Designing a minibinder against a bacterial UPF0033 domain-containing protein

The site on this bacterial UPF0033 domain-containing protein posed a mixed chemical problem. A largely helical surface rich in leucine, methionine and other nonpolar residues lay alongside acidic, basic and amide side chains. A binder had to cover the oily part while leaving those polar groups with partners or access to water. All structures and outcomes described here were computed, and none came from measurement.

Target sequence: MIEKTEQNKIEIDMRGQVCPACLLVAMDHMNKNRAPLQSGAARLCIKTDNREATNTIPITARNMGYSSKVEKKDNFYEICVGIIPPTGSHK

Starting minibinder, 91 residues: MSEKTLRKLSKKLRKLFDLVEEKAAEVVKKGEYKDLSEKKIEKIVEEIMKEVGLEEDLERLLNSEESKEYKKNIKGVLIAVFKEKVKRLAS

The starting binder engaged the target mainly through helices 1 and 4. On helix 1, L6, L9, S10, L13, R14 and F17 covered the patch formed by target P20, A21, L24 and V25. On helix 4, Y70, N73 and I74 gathered around target M27, V77 met target L23 and T56, and E69 formed a salt bridge with target R34. Each trial was made from the best design so far, called the incumbent, and compared with it.

Trial 1. L6A+E69R was strongly disfavored by the calculation, and the starting design remained the incumbent. Binder L6 had rested against target L24 and V25, and E69 had paired with target R34. The variant could not be placed reliably on the target. Alanine removed nonpolar surface and arginine put a positive charge where it could face another, so either replacement might have been responsible.

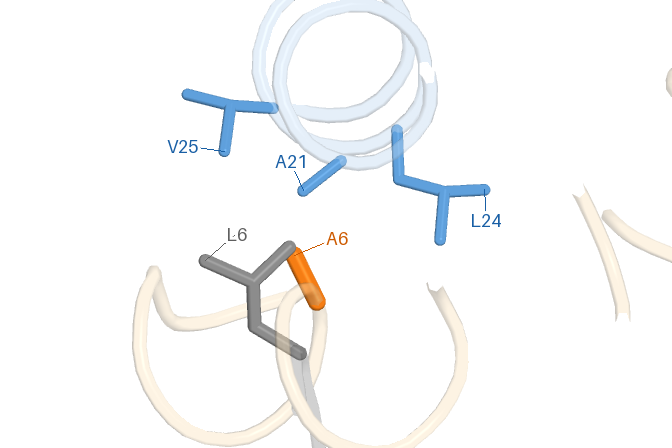
L6A is shown with the old side chain in gray, the new one in orange, and target A21, L24 and V25 in blue. The close-ups each come from a single predicted structure, whose polar contacts are dashed; the description keeps to bonds found in a majority of the models.

Trial 2. With Y70Q+N73M, the model rated the binder far less likely to bind, and the pair was dropped. Y70 had contacted target M27 and hydrogen-bonded to target D28, including its backbone, while N73 had lain against target M27, T60 and M64. No dependable bound arrangement emerged, so the effects of these neighboring helix 4 replacements could not be told apart.

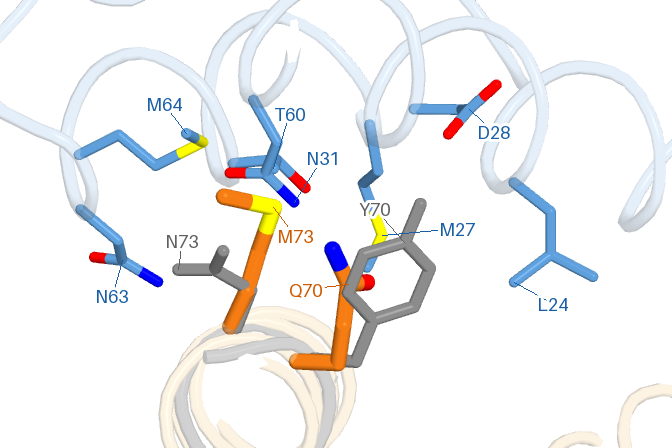
Y70Q+N73M is overlaid on the earlier design's pose, with target L24, M27, D28, N31, T60, N63 and M64.

Trial 3. The calculation disfavored L6M+I74V, which was not kept. Methionine at position 6 still reached target L24 but exchanged V25 for the acidic D28. The shorter valine at 74 lost steady contact with target M27, and binder M1 came away from target D28. Thinner nonpolar coverage was a plausible cause, although neither replacement was tested alone.

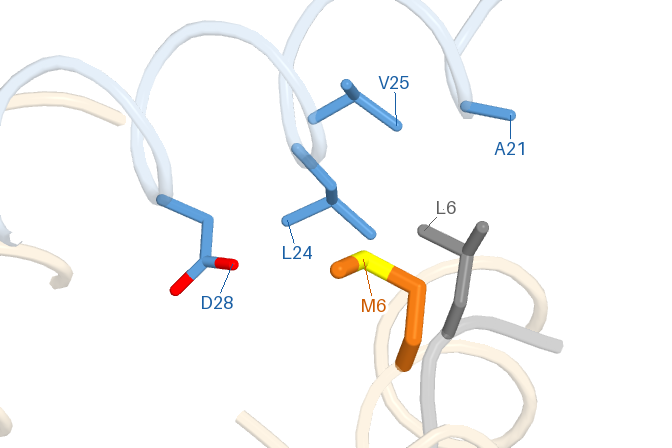
L6M is shown beside target A21, L24, V25 and D28.

Trial 4. L6I+A80N left the binder about as likely to bind, by the model, and the incumbent stood. Isoleucine touched target A21 in place of L24 and V25. On helix 4, asparagine settled against target I59, which A80 had only grazed. Both replacements may have been harmless, or a loss at one may have offset a gain at the other.

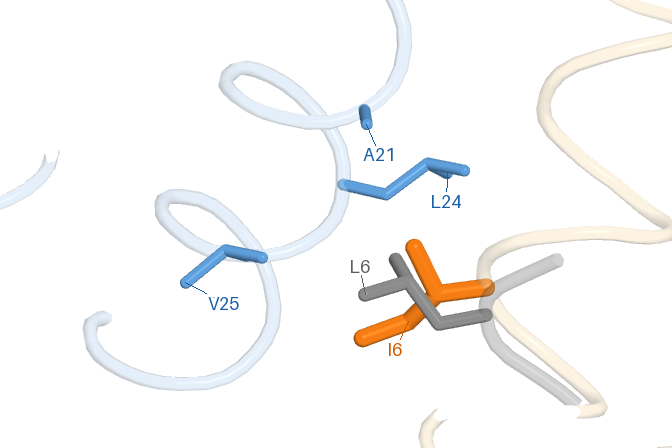
L6I appears with target A21, L24 and V25.

Trial 5. V81L was favored by the calculation and became the incumbent. Valine at this helix 4 position had made no lasting contact, whereas leucine, longer by one carbon, reached target T56. Helix 1 contacts shifted too: R14 left target P20 for a salt bridge with target E52, F17 also met E52, and S10 drew back from target A21. The benefit may have come from the added reach, these indirect changes, or both.

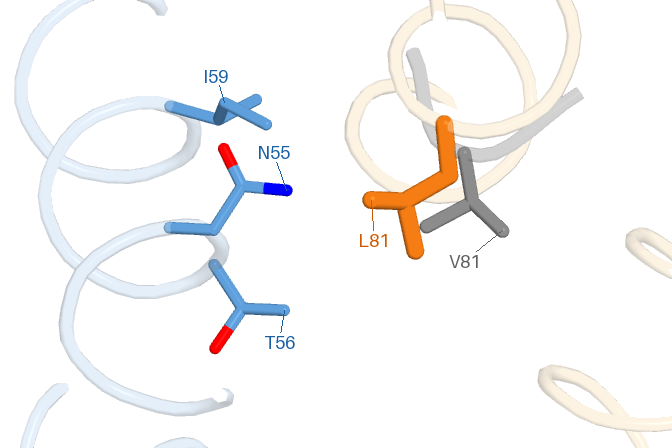
V81L is drawn with target N55, T56 and I59.

Trial 6. V77F made the design less likely to bind, by the model, so valine stayed. In the incumbent, V77 nestled among target L23, T56, I59 and T60. Phenylalanine retained all but T60. Meanwhile binder R14 returned from target E52 to P20, and F17 lost target E52 and T56. The ring was probably too bulky for this spot and disturbed the seating of helix 1.

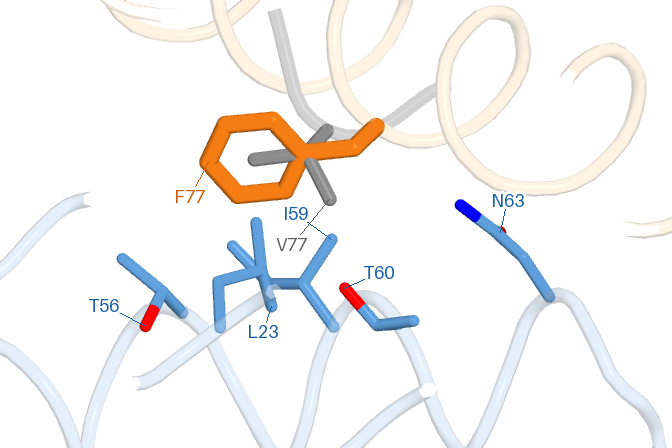
V77F is shown among target L23, T56, I59, T60 and N63.

Trial 7. The calculation was indifferent to S10A, and it was not adopted. Serine on helix 1 had only skimmed target P20, A21 and L24, while alanine sat more firmly against A21. Removing the hydroxyl suited these nonpolar surroundings, but so small a contact apparently added little.

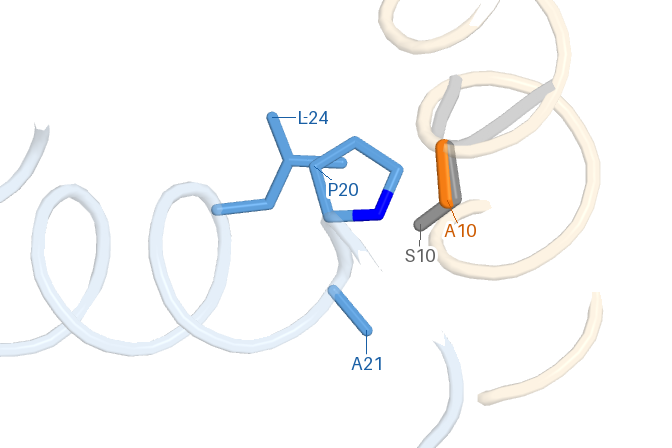
S10A appears beside target P20, A21 and L24.

Trial 8. E66R+Y70M was strongly favored by the calculation, and both replacements joined V81L in the incumbent. On helix 4, E66 had held a negative charge near target D28, and arginine turned that likely repulsion into a salt bridge. M70 lay against target M27 and D28, giving up the tyrosine's hydrogen bonds to D28 and its contact with target L24. Binder E69 gained contact with target N31, N73 hydrogen-bonded to the same residue, and V77 reached target M27. Binder M1 lost its backbone hydrogen bond to target D28, and N73 left target M64. The charge reversal offered a natural explanation, but its share could not be separated from that of the flexible methionine.

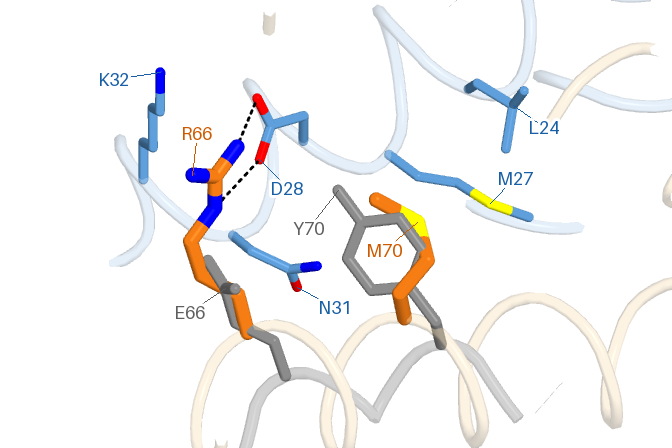
E66R+Y70M is shown with target L24, M27, D28, N31 and K32.

Trial 9. By the model, L9Y left the binder far less likely to bind, and it was rejected. L9 on helix 1 had only brushed target L24, yet the tyrosine variant had no well-defined position on the target. So faint a contact did not explain the result. The large polar ring may have crowded the interface or the binder's own helices.

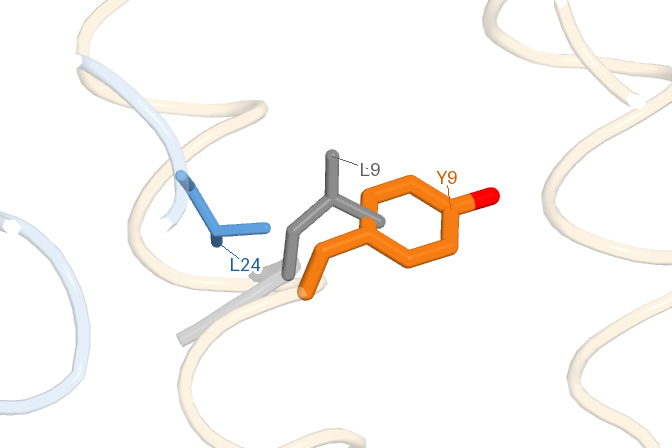
L9Y is drawn next to target L24.

Trial 10. K39R+E69D was neither favored nor disfavored by the calculation, so the incumbent was unchanged. Position 39 on helix 2 made no steady contact with the target as lysine or arginine. Aspartate at 69 preserved both the contact with target N31 and the salt bridge with target R34, despite its shorter side chain.

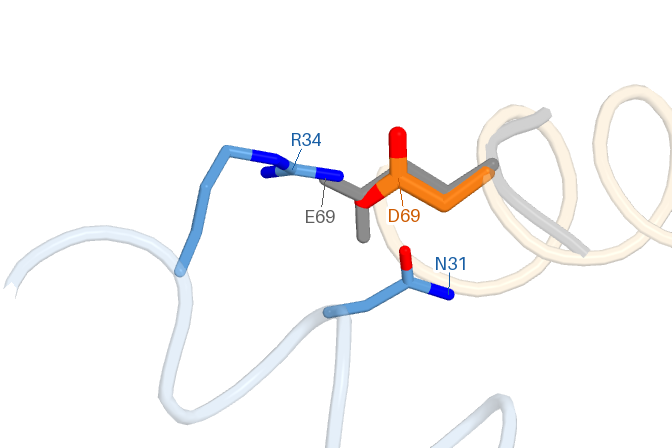
E69D is shown with target N31 and R34.

Trial 11. E69D alone also made no appreciable difference in the model, and glutamate was retained. Aspartate again met target N31 and paired with target R34. This suggested that the neutral result of trial 10 had not concealed opposing effects, and that either acid could serve here.

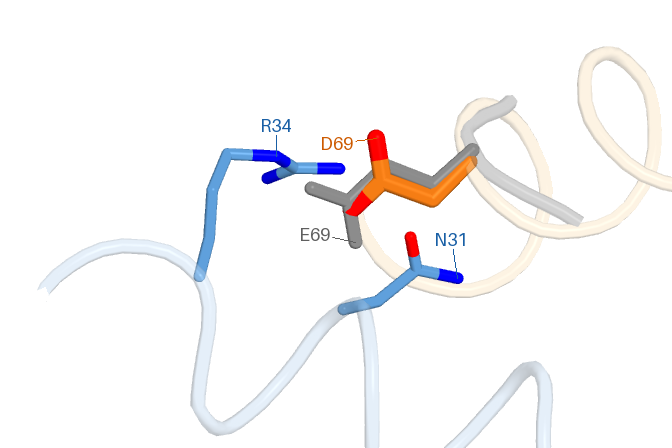
The single replacement E69D appears beside target N31 and R34.

Trial 12. The calculation heavily disfavored L13V+N73F, and both were discarded. L13 had covered target P20 and L24, while N73 had touched target M27 and hydrogen-bonded to target N31. The variant gave no trustworthy complex. Valine may have fallen short of the nonpolar patch, and phenylalanine added bulk without the amide's hydrogen bonding, but the cause remained unassigned.

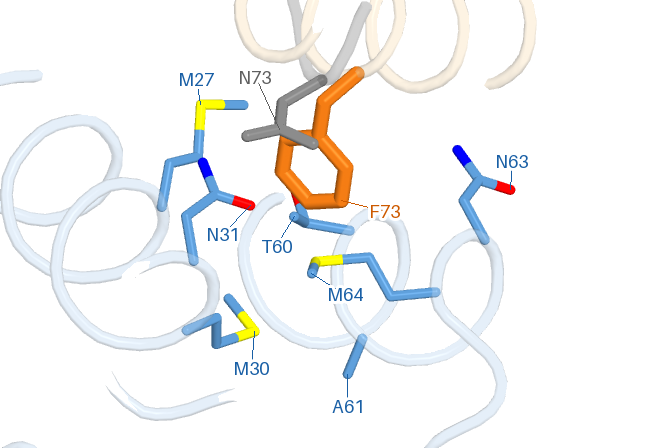
N73F is overlaid on the earlier design's pose, with target M27, M30, N31, T60, A61, N63 and M64.

Trial 13. A binder carrying L6E+M70I was much less likely to bind, by the model, and was set aside. L6 had sat against target A21, L24 and V25, and M70 against target M27 and D28. The new contacts were too uncertain to read. Burying glutamate in a nonpolar patch would be costly, and branched isoleucine might not have fitted where methionine did.

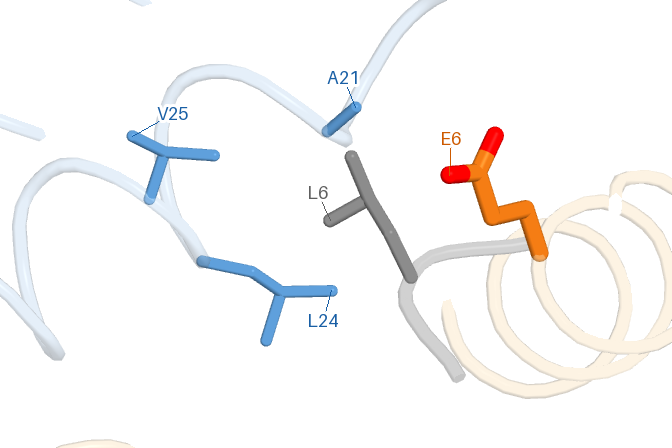
L6E is overlaid on the earlier design's pose, with target A21, L24 and V25.

Trial 14. T5A came out about level with the incumbent in the calculation and was not carried forward. Neither threonine nor alanine at this helix 1 position engaged the target steadily, which was consistent with the lack of effect.

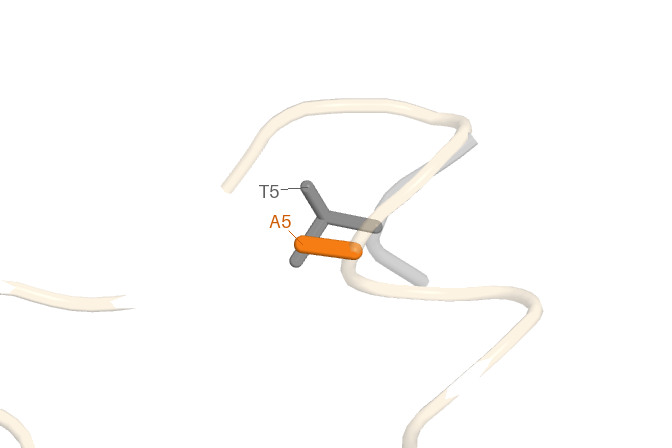
T5A is shown with no target residue close enough to draw.

Trial 15. On its own, K39R left the modelled likelihood of binding essentially unchanged, and lysine stayed. The replacement conserved a positive charge on helix 2, away from the interface, and neither side chain made lasting contact with the target.

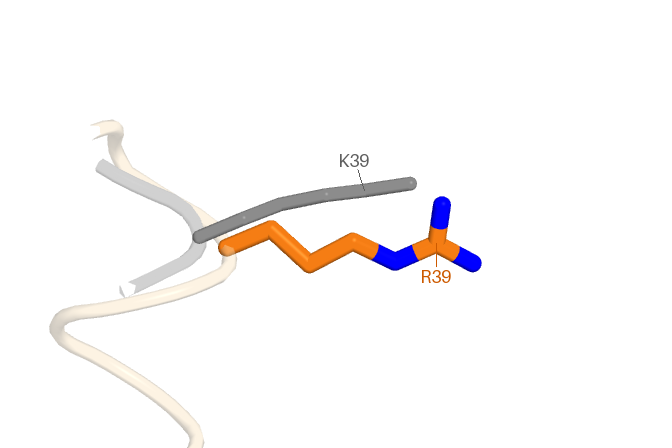
K39R appears without target residues, since none lay near enough.

Trial 16. The calculation showed no real preference for or against L9A, and the incumbent held. Alanine, like leucine, only grazed target L24. Binder M1 gained contact with target V25 and S10 with target A21, while R66 traded its salt bridge with target D28 for contact with target K32. Together with trial 9, this suggested that position 9 tolerated shrinking better than enlargement. It also hinted that the R66 salt bridge was dispensable or could be compensated.

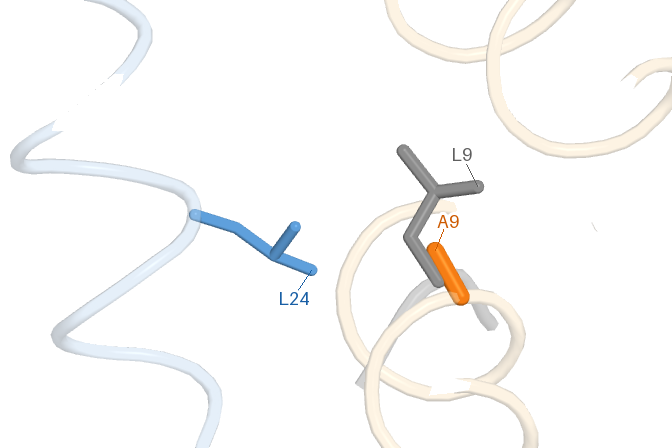
L9A is drawn next to target L24.

Trial 17. A80L+E84R was strongly disfavored by the calculation and was dropped. Both positions lay on helix 4. Leucine kept the alanine's contact with target I59. Arginine kept the glutamate's hydrogen bond to target N55 and also reached I59, but brought its positive charge close to target R62. Repulsion was a reasonable suspect, though crowding from the leucine could not be excluded.

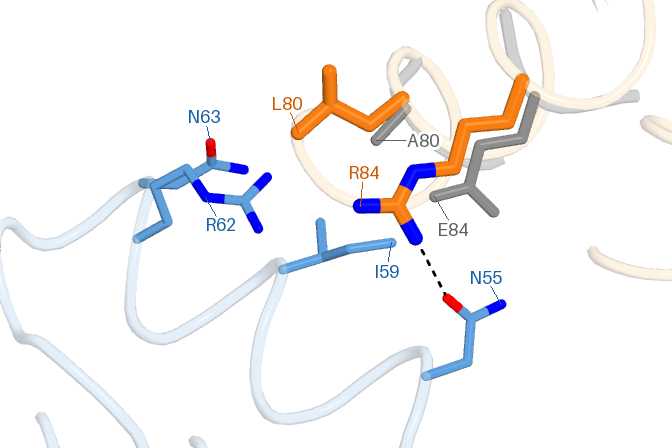
A80L+E84R is shown with target N55, I59, R62 and N63.

Trial 18. R66I+A80F made binding less likely, by the model, and the incumbent remained. Isoleucine lay against target N31 and K32 but could not form the salt bridge to target D28, while phenylalanine stayed on target I59. Binder R14 swapped its salt bridge with target E52 for a hydrogen bond to the backbone of target C19, V77 lost target M27, and L81 lost target T56. M70 gained target L24 and N73 gained target T60. Lost charge pairing, added bulk at 80, or both may have outweighed those gains.

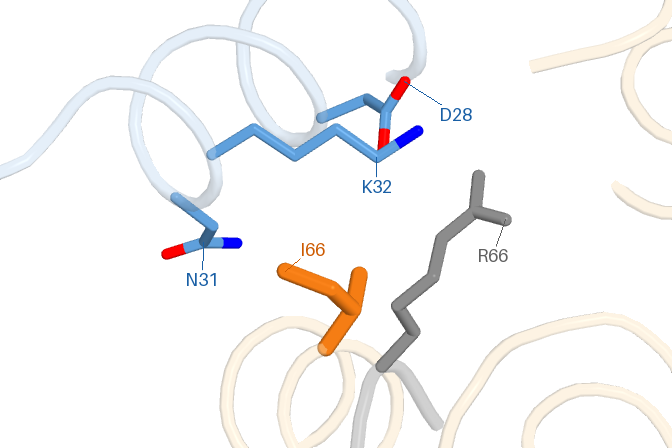
R66I appears with target D28, N31 and K32.

The best design overall was the incumbent from trial 8, carrying E66R+Y70M+V81L. By the model it was far more likely to bind than the starting design, and its interface was predicted with confidence.

Final sequence: MSEKTLRKLSKKLRKLFDLVEEKAAEVVKKGEYKDLSEKKIEKIVEEIMKEVGLEEDLERLLNSERSKEMKKNIKGVLIALFKEKVKRLAS

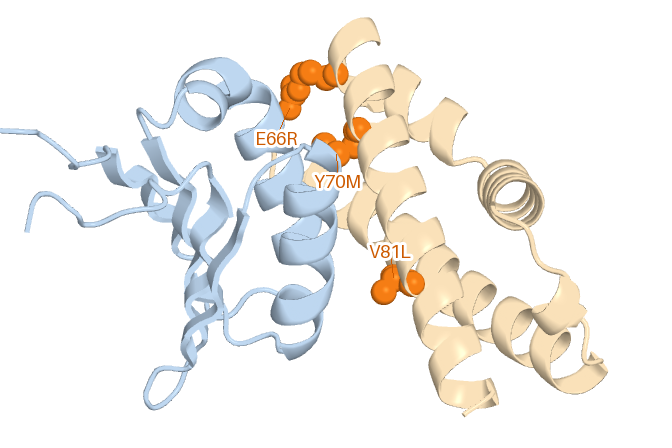
The whole final complex is shown with the target in pale blue, the binder in pale orange, and side chains that differ from the start as orange spheres.

The predictions favored a binder with moderately sized nonpolar side chains across the middle of the site. On helix 1, L6 and L13 covered target P20, A21, L24 and V25, with F17 spanning target P20, E52 and T56. On helix 4, M70 and I74 met target M27, valine was preferred to phenylalanine at 77, and leucine at 81 reached target T56 where valine had not.

Around that center, the favored design matched the target's polar groups: arginine at 66 near target D28, either acid at 69 opposite target R34, N73 at target N31, E84 at target N55, and R14 at target E52. R14 and F17 were never replaced, and positions 6, 13, 66, 70, 73, 74, 80 and 84 changed only in pairs, so their individual needs were inferred.

The predictions argued against aromatic rings at 9 and 77. More tentatively, they argued against alanine or a charge at 6, shorter side chains at 13 and 74, large nonpolar residues at 73 and 80, and like charges facing target D28, R34 or R62. The modest replacements tried at binder positions 5, 10 and 39 offered no predicted advantage.